# Designing a nanobody against a DUF4296 domain-containing protein

The target is a DUF4296 domain-containing protein from Roseivirga.

Target sequence: MKKVFLYVVVIIVFSCGKKEEGPADILSQEQMVSLLIDIREAEGKVATVTISKDSANIVYKELERRIFEKQQVDSALYQKSYDYYLLHTKKFIEITNVVIDSLKMRQQYLTSGRRSSK

Starting nanobody: QVQLQESGGGLVQAGGSLRLSCAASGRTSSIFVMGWFRQAPGKEREFVAAIYWGEGTTNYADSVKGRFTISRDNAKNTVYLQMNSLKPEDTAVYYCAAIVIDDDDDLYLYWGQGTQVTVSS

In silico complex, binder last:
């Protein structure tokens, strides 16, 4: 009885705060854009460090882990969502265009205000 | 601002052993991986072995698996490459390398000056 009451209270609070949209277990387009911006940036950072394929993969996997941790996203959910959007070409193009535009803005910011410390 | 200093190179007969050391100094707190590369005359620099700073996971090139062992002394910020069953084709300049990932997830690559290993038949 007491444990069941606690579960009901917790469930009600969380359920009232959220709405499902699209497939319930897929990241939104906005979340995919945010992750892909960070992932593409990480890929670019690793590409500037030309050491070996094995070392590059190791470093990339650590950057990827940090991205998923910071954005609080499960890597399996990301992969499932990526595969879903690939099969829905119109949505994937929309995501990709926003990612490209956002990366261009980041490059312009870094170029105009590049810090010399580090 | 990481400096790497290799030591332990030299001349050895085929089938022999050498132990290379690489001491890191400077701002070493964000080192993520250290490793060894080698370059023979007229060839491109190639990966030999690497060790992760956290878990101590290791990776090896296929050509050295079972013969070379990479290890780390965390207290000394030093990595070692134990090279056993050396072959003439292991003759190269061996370079220590370190990859730093800072708090902003920026990458930095540092190289040592290299140490010569010569394996005579």
């Amino acid at each position: 009885m007491k444990k069941v009451f606690l579960y009901v209270v917790v469930i009600i609070v969380f359920s009232c705060g959220k709405k499902e949209e699209g497939p319930a277990d897929i990241l939104s387009q906005e979340q995919m854009v945010s992750l892909l911006i960070d992932i593409r940036e990480a890929e670019g950072k690793v590409a500037t460090v030309t050491i070996s394929k094995d070392s590059a993969n190791i470093v990339y996997k650590e950057l990827e882990r940090r991205i998923f941790e910071k954005q609080q996203v499960d890597s399996a959910l990301y992969q499932k969502s990526y595969d879903y959007y690939l099969l829905h070409t119109k949505k994937f193009i929309e995501i990709t265009n926003v990612v490209i535009d956002s990366l261009k803005m980041r490059q312009q910011y870094l170029t105009s205000g590049r810090r010399s410390s580090k | 601002q990481v400096q790497l200093q290799e030591s332990g190179g030299g001349l050895v007969q085929a089938g022999g052993s050498l132990r290379l050391s690489c001491a890191a100094s400077g701002r070493t707190s964000s080192i993520f991986v250290m490793g060894w590369f080698r370059q023979a005359p007229g060839k491109e620099r190639e990966f030999v072995a690497a060790i992760y700073w956290g878990e101590g996971t290791t990776n090896y090139a296929d050509s050295v698996k079972g013969r070379f062992t990479i290890s780390r002394d965390n207290a000394k910020n030093t990595v070692y490459l134990q090279m056993n069953s050396l072959k003439p084709e292991d003759t190269a300049v061996y370079y220590c390398a370190a990859i730093v990932i800072d708090d902003d997830d920026d990458l930095y690559l540092y190289w040592g000056q290299g140490t010569q290993v010569t394996v005579s038949s």

All structures and binding effects described here are predicted by computation, and none is measured in a laboratory.

## 1. Y52L+E55R

Problem: In the binder's CDR2 loop, Tyr52 rests on target Ile58, while Glu55 has no steady partner. What does Y52L+E55R do?

Solution: The modelled interaction gets stronger, and this mutant becomes the working design. Leu52 touches target Ile58 and Glu62. Arg55 forms a salt bridge with that glutamate and lies against target Arg65, despite their like charges. Placing a positive side chain beside Glu62 probably helps, though either replacement could contribute.

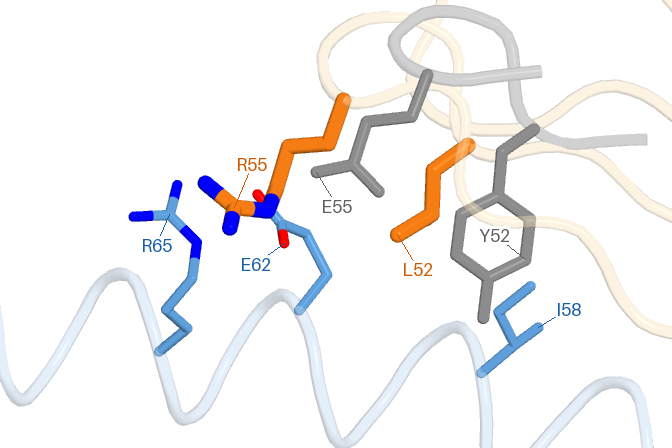
Y52L+E55R beside target Ile58, Glu62 and Arg65, with old side chains gray, new ones orange and target residues blue. Throughout, dashed lines are the polar contacts of just the one model drawn; some don't hold up in repeat predictions, and the text doesn't count them.

## 2. R55Q+I101R

Problem: Binder Arg55 pairs with target Glu62, and Ile101 in CDR3 grazes target Leu63 and Arg66. How does R55Q+I101R fare?

Solution: It makes the modelled interaction much weaker. Gln55 still touches target Arg65 but loses the salt bridge, while Arg101 brings a positive charge close to Arg66. The likely cost is an attraction removed together with a repulsion added.

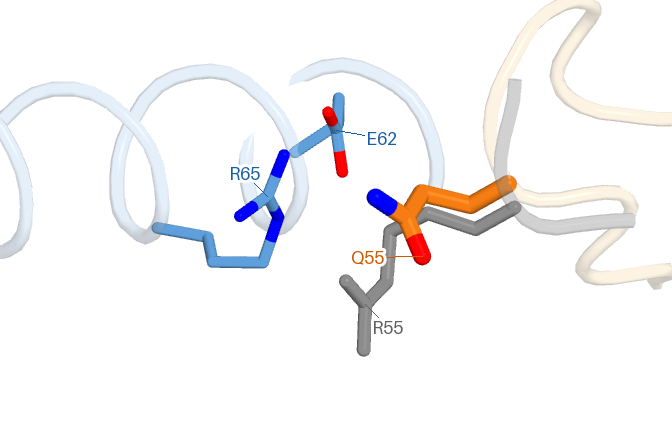
R55Q with target Glu62 and Arg65.

## 3. V33W+G54S

Problem: Val33 in the binder's CDR1 only just reaches target Val59, and Gly54 in CDR2 makes no lasting contact. What follows from V33W+G54S?

Solution: A stronger modelled interaction follows, and both replacements are kept. Trp33 spreads over target Ile51, Ser55 and Val59, while Ser54 brushes target Glu62 and Arg66. The broad indole ring plausibly covers a mostly nonpolar patch that valine cannot span, although its effect is not separated from the serine's.

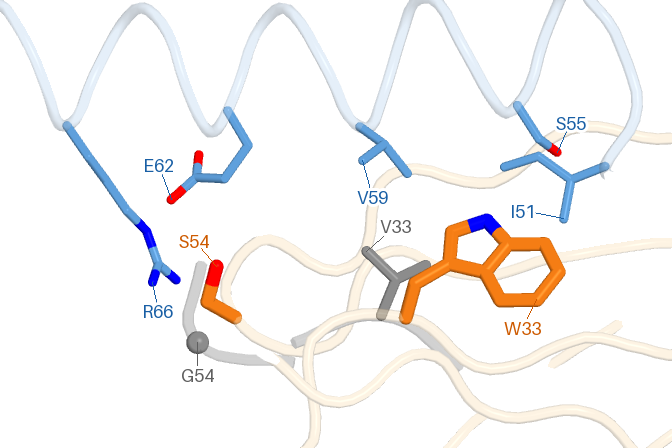
V33W+G54S with target Ile51, Ser55, Val59, Glu62 and Arg66.

## 4. S54N+I101F

Problem: Binder Ser54 lightly touches target Glu62 and Arg66, as binder Ile101 does target Leu63 and Arg66. What happens when S54N+I101F enlarges both?

Solution: The modelled interaction becomes far weaker. The mutant cannot be placed reliably on the target, so there are no new contacts to interpret. One possibility is that these light contacts leave less spare room than they suggest.

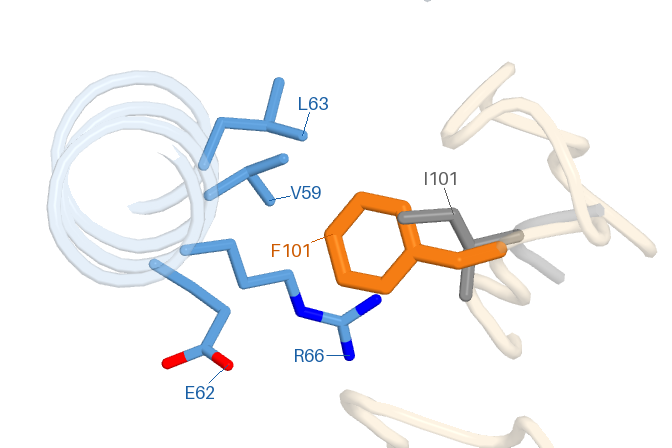
I101F with target Val59, Glu62, Leu63 and Arg66.

## 5. F32N+I99G

Problem: Binder Phe32 lies along a target helix, against Val59, Glu62, Leu63 and Arg66. Ile99 in CDR3 meets target loop residues Val49 and Ile51. Where does F32N+I99G lead?

Solution: It leads to a much weaker modelled interaction, with no trustworthy bound arrangement. Both replacements strip away hydrophobic surface, which probably undermines packing on the helix and the loop at once.

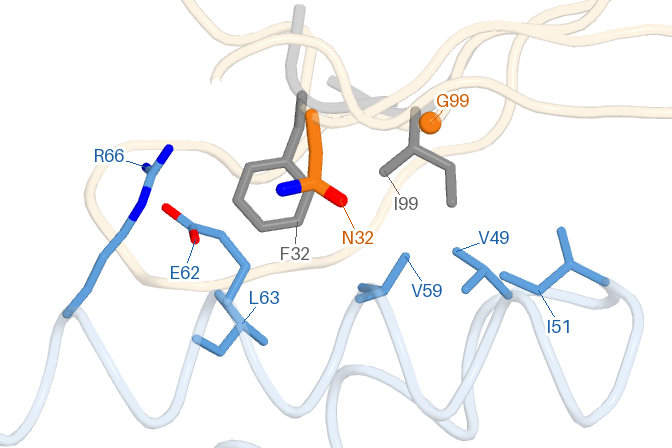
F32N+I99G overlaid on the working design's pose, with target Val49, Ile51, Val59, Glu62, Leu63 and Arg66.

## 6. W33Y+L109V

Problem: Binder Trp33 covers target Ile51, Ser55 and Val59, and Leu109 in CDR3 touches target Val49. What is the effect of W33Y+L109V?

Solution: The modelled interaction is about the same, and the working design stays as it is. Tyr33 gives up Ile51, but hydrogen-bonds to Ser55 and contacts target Ile58 and Val59. Val109 reaches both Val49 and Ile51. The gains and losses may balance, suggesting that another aromatic ring can serve at position 33.

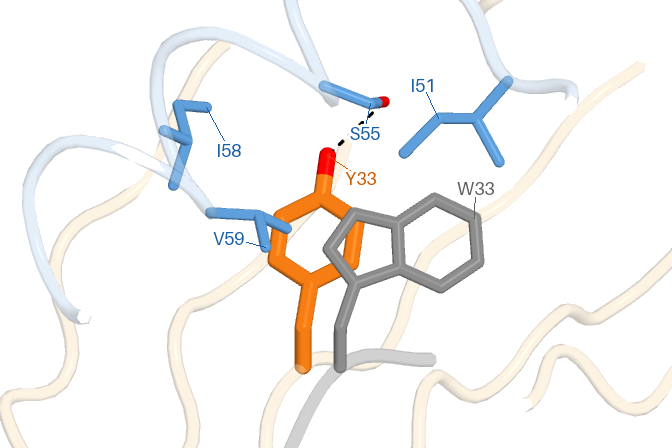
W33Y with target Ile51, Ser55, Ile58 and Val59.

## 7. A50L+R55K

Problem: Ala50 in CDR2 skims target Ser55, while binder Arg55 holds its salt bridge to target Glu62. How does A50L+R55K compare?

Solution: This pair greatly weakens the modelled interaction and leaves the binder's position uncertain. Lysine keeps the positive charge, so net charge is not the explanation. Leucine may crowd the space around position 50, or lysine may miss the geometry of arginine's flat guanidinium group.

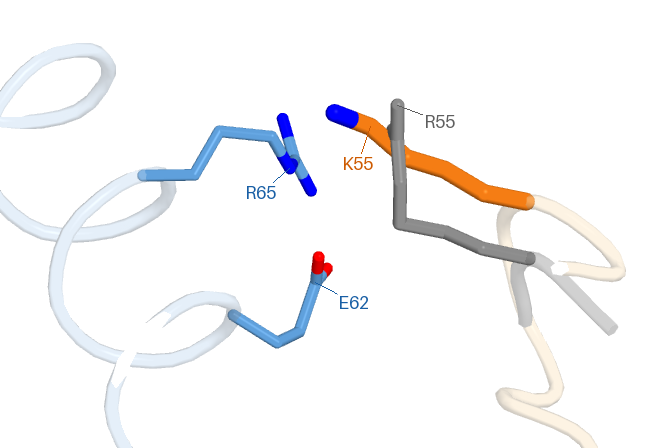
R55K with target Glu62 and Arg65.

## 8. T57I+I99V

Problem: Thr57 in CDR2 sits against target Ile58, and binder Ile99 against target Val49 and Ile51. What comes of T57I+I99V?

Solution: The modelled interaction strengthens, so both replacements join the working design. Ile57 stays on Ile58, Val99 keeps only a faint contact with Ile51, and binder Ser54 gains a hydrogen bond to target Glu62. Isoleucine is plausibly a better hydrophobic partner than threonine, and the smaller valine may let the binder settle differently.

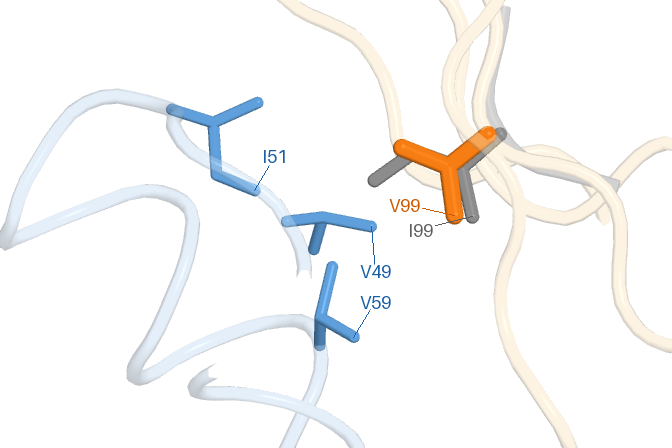
I99V with target Val49, Ile51 and Val59.

## 9. F32P+L52I

Problem: Binder Phe32 contacts target Val59, Glu62, Leu63 and Arg66, while binder Leu52 contacts Ile58 and Glu62 on the same helix. What does F32P+L52I change?

Solution: The modelled interaction is far weaker, and no dependable complex emerges. Proline removes the aromatic ring and constrains the CDR1 backbone, while isoleucine branches closer to the backbone than leucine does. Either could spoil the fit against the helix.

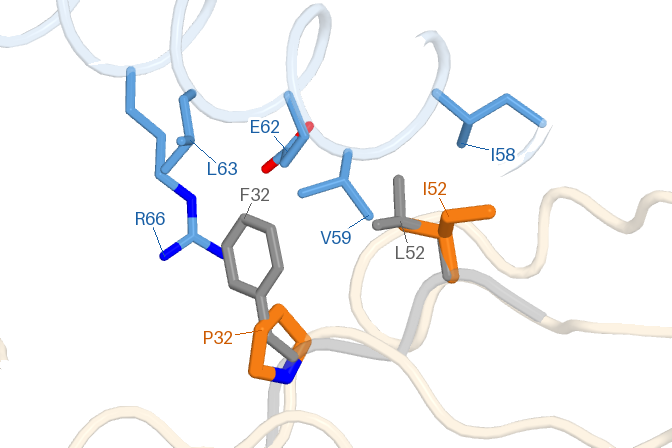
F32P+L52I overlaid on the working design's pose, with target Ile58, Val59, Glu62, Leu63 and Arg66.

## 10. F32W+A50P

Problem: The ring of binder Phe32 reaches from target Val59 to Arg66, and binder Ala50 makes slight contact with target Ser55. What should we expect of F32W+A50P?

Solution: The result is a much weaker modelled interaction, without a clear docking position. Tryptophan may be too large for the phenylalanine's site, but proline could equally distort the strand at the start of CDR2.

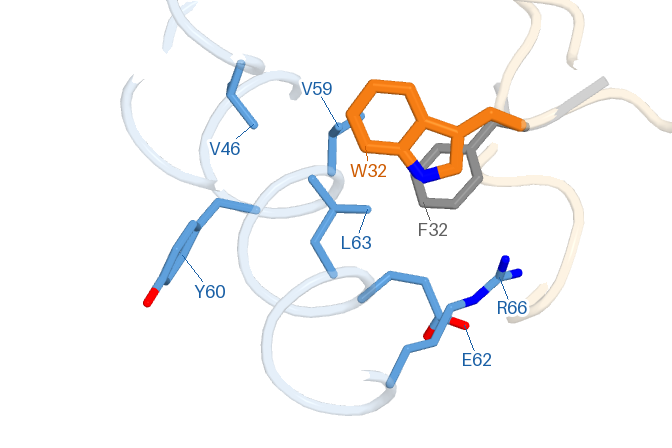
F32W with target Val46, Val59, Tyr60, Glu62, Leu63 and Arg66.

## 11. W33Q+N59H

Problem: Binder Trp33 lies over target Ile51, Ser55 and Val59. Asn59 in CDR2 hydrogen-bonds to that serine and touches target Ile58. How does W33Q+N59H turn out?

Solution: The modelled interaction weakens sharply. Gln33 and His59 both hydrogen-bond to Ser55, and His59 also meets target Asp54, but the hydrophobic contacts of both positions are gone. Binder Phe32 also slips off target Leu63 and Arg66. Hydrogen bonds here appear to be a poor substitute for nonpolar packing.

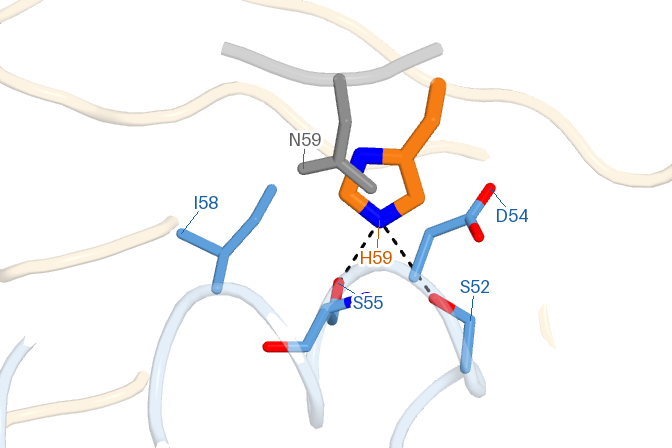
N59H with target Ser52, Asp54, Ser55 and Ile58.

## 12. W33M+L107Y

Problem: Leu107 in CDR3 nestles against target Lys45, Val46 and Val49, while binder Trp33 spans target Ile51, Ser55 and Val59. What happens with W33M+L107Y?

Solution: This mutant has a far weaker modelled interaction, and its contacts are too uncertain to read. Flexible methionine may not replace a flat ring at position 33, and tyrosine may be too bulky or polar for the leucine's site.

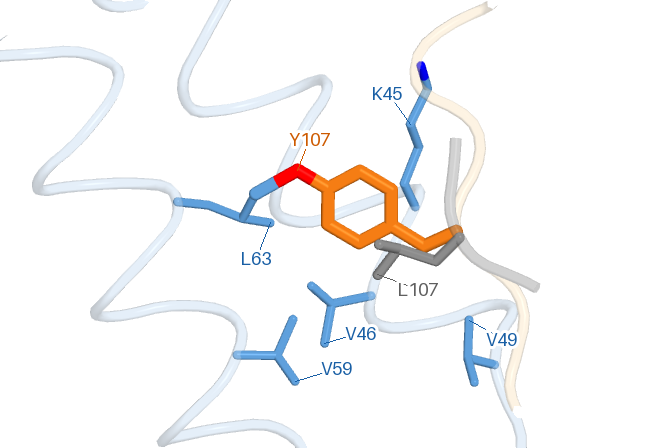
L107Y with target Lys45, Val46, Val49, Val59 and Leu63.

## 13. S54G+I101L

Problem: Binder Ser54 now hydrogen-bonds to target Glu62, and binder Ile101 just reaches target Leu63. What does S54G+I101L do?

Solution: The modelled interaction gets weaker. Gly54 has no steady contact, and Leu101 only brushes target Arg66. Contacts gained elsewhere, including binder Val99 on target Ile51, do not compensate. The lost hydrogen bond is a reasonable suspect, though the leucine may share the blame.

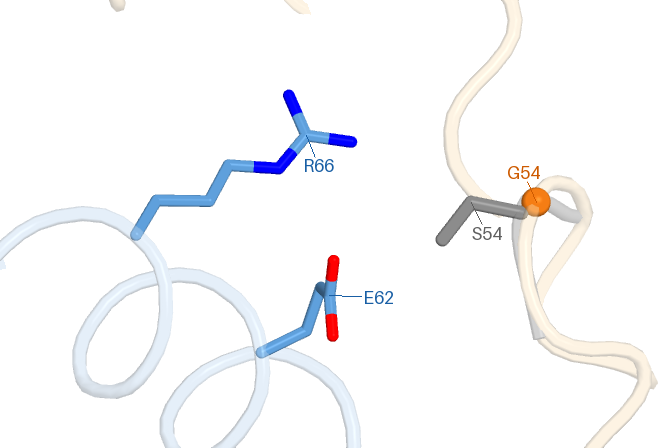
S54G with target Glu62 and Arg66.

## 14. L52Y+D103G

Problem: Binder Leu52 leans on target Ile58 and Glu62, whereas Asp103 in CDR3 has no regular partner on the target. Which way does L52Y+D103G go?

Solution: It gives a much weaker modelled interaction and no settled placement. Tyr52 is accommodated in the starting nanobody, so it may conflict with replacements adopted since. Alternatively, glycine may loosen CDR3, since a residue can shape a loop without touching the target.

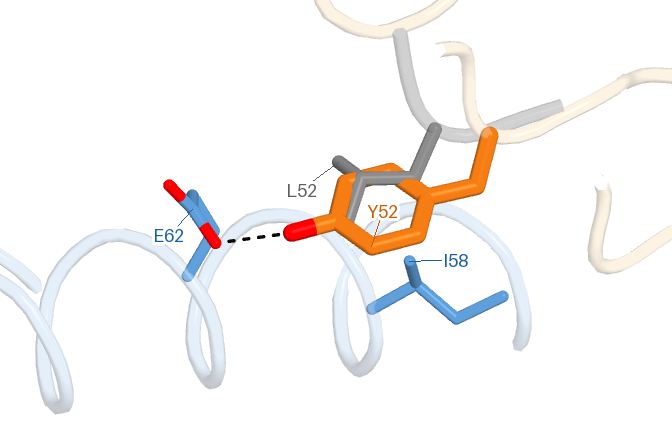
L52Y with target Ile58 and Glu62.

## 15. L52M+R55H

Problem: Binder Leu52 and Arg55 converge on target Glu62, with the leucine also touching target Ile58 and the arginine target Arg65. How does L52M+R55H fare?

Solution: The modelled interaction ends up far weaker, with the binding geometry unresolved. Histidine is shorter than arginine and mostly neutral at physiological pH, so it probably cannot maintain the salt bridge. Methionine's share in the result is unknown.

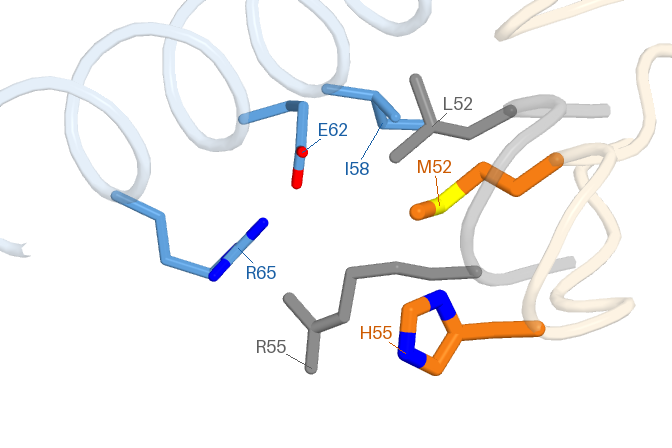
L52M+R55H with target Ile58, Glu62 and Arg65.

## 16. L107M+Y108G

Problem: Binder Leu107 presses on target Lys45, Val46 and Val49, while its neighbor Tyr108 only grazes Val49. What follows from L107M+Y108G?

Solution: The modelled interaction is essentially unchanged, and neither replacement is kept. Met107 retains the leucine's partners and adds target Val59, while Gly108 still grazes Val49. Binder Asp105 takes over from Asp104 and Asp106 in holding Lys45. A flexible nonpolar chain seems acceptable at position 107, and the ring at 108 appears dispensable in this pairing.

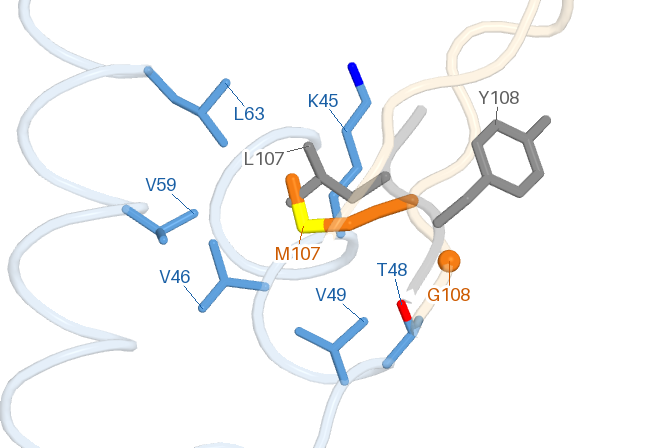
L107M+Y108G with target Lys45, Val46, Thr48, Val49, Val59 and Leu63.

## 17. F32T+D106S

Problem: Binder Phe32 rests on target Val59, Glu62, Leu63 and Arg66, and Asp106 in CDR3 forms a salt bridge with target Lys45. What is the effect of F32T+D106S?

Solution: Together they make the modelled interaction weaker. Thr32 scarcely reaches Glu62 and Arg66, and Ser106 keeps only a light touch on Lys45. Binder Arg55 also loses its salt bridge to Glu62. Reduced packing and the missing charge pairs probably both contribute.

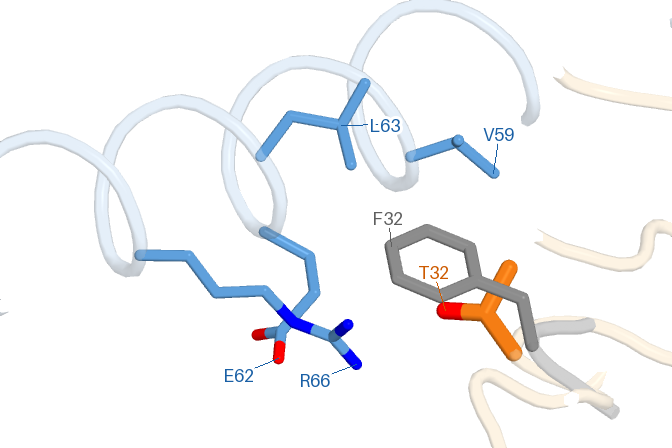
F32T with target Val59, Glu62, Leu63 and Arg66.

## 18. W33N+L52F

Problem: Binder Trp33 meets target Ile51, Ser55 and Val59, and binder Leu52 meets target Ile58 and Glu62. Where does W33N+L52F lead?

Solution: The modelled interaction gets much weaker, and the prediction offers no convincing complex. Small, polar asparagine probably leaves the tryptophan's patch uncovered, and phenylalanine may fit poorly where leucine sits.

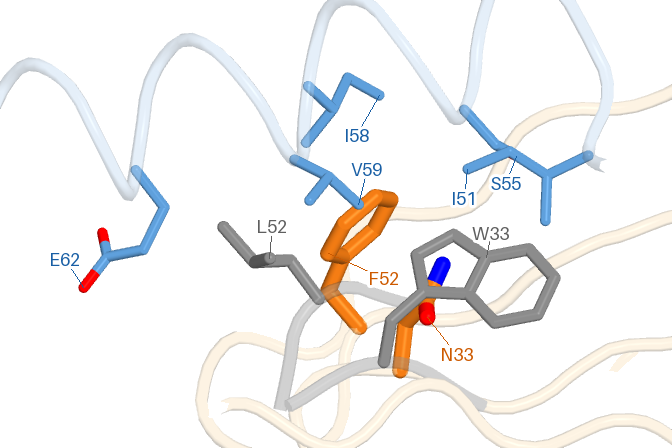
W33N+L52F with target Ile51, Ser55, Ile58, Val59 and Glu62.

## What this target wants from a binder

The best design overall is mutant 8, which carries V33W+Y52L+G54S+E55R+T57I+I99V. Its modelled interaction is much stronger than that of the starting nanobody, and its interface is predicted with moderate confidence.

Final nanobody: QVQLQESGGGLVQAGGSLRLSCAASGRTSSIFWMGWFRQAPGKEREFVAAILWSRGITNYADSVKGRFTISRDNAKNTVYLQMNSLKPEDTAVYYCAAVVIDDDDDLYLYWGQGTQVTVSS

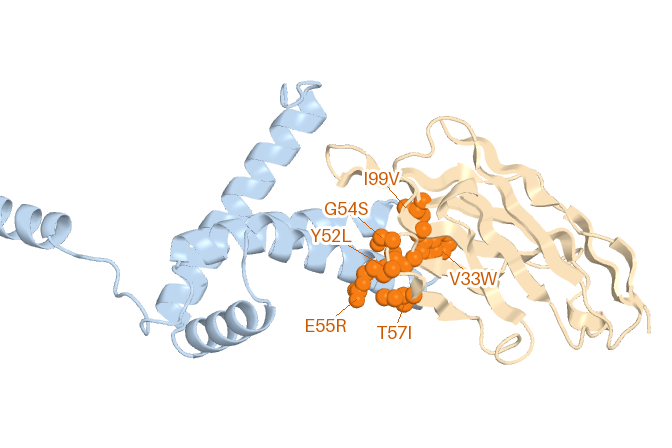
The whole final complex, with the target pale blue, the binder pale orange and side chains that differ from the start as orange spheres.

Because every mutant changes two residues, preferences at single positions are inferences. The predictions favor hydrophobic cover for the target helix around Ile58, Val59 and Leu63 and for the loop bearing Val49 and Ile51. On the binder, that means phenylalanine at 32, tryptophan or perhaps tyrosine at 33, leucine at 52 and isoleucine at 57. In CDR3, it means valine at 99, leucine or methionine at 107, and leucine or valine at 109.

Around this core, the predictions favor binder Arg55 and Ser54 as partners for target Glu62, binder Asn59 for target Ser55, and CDR3 aspartates for target Lys45.

They disfavor small or polar side chains at binder position 32, nonaromatic ones at 33, and any tested substitute for Arg55. Other replacements to avoid, each seen in a mutant with much weaker predicted binding, are proline at 32 or 50, tryptophan at 32, leucine at 50, glycine at 99 or 103, aromatic rings at 52, 101 or 107, and a positive charge at 101, next to target Arg66.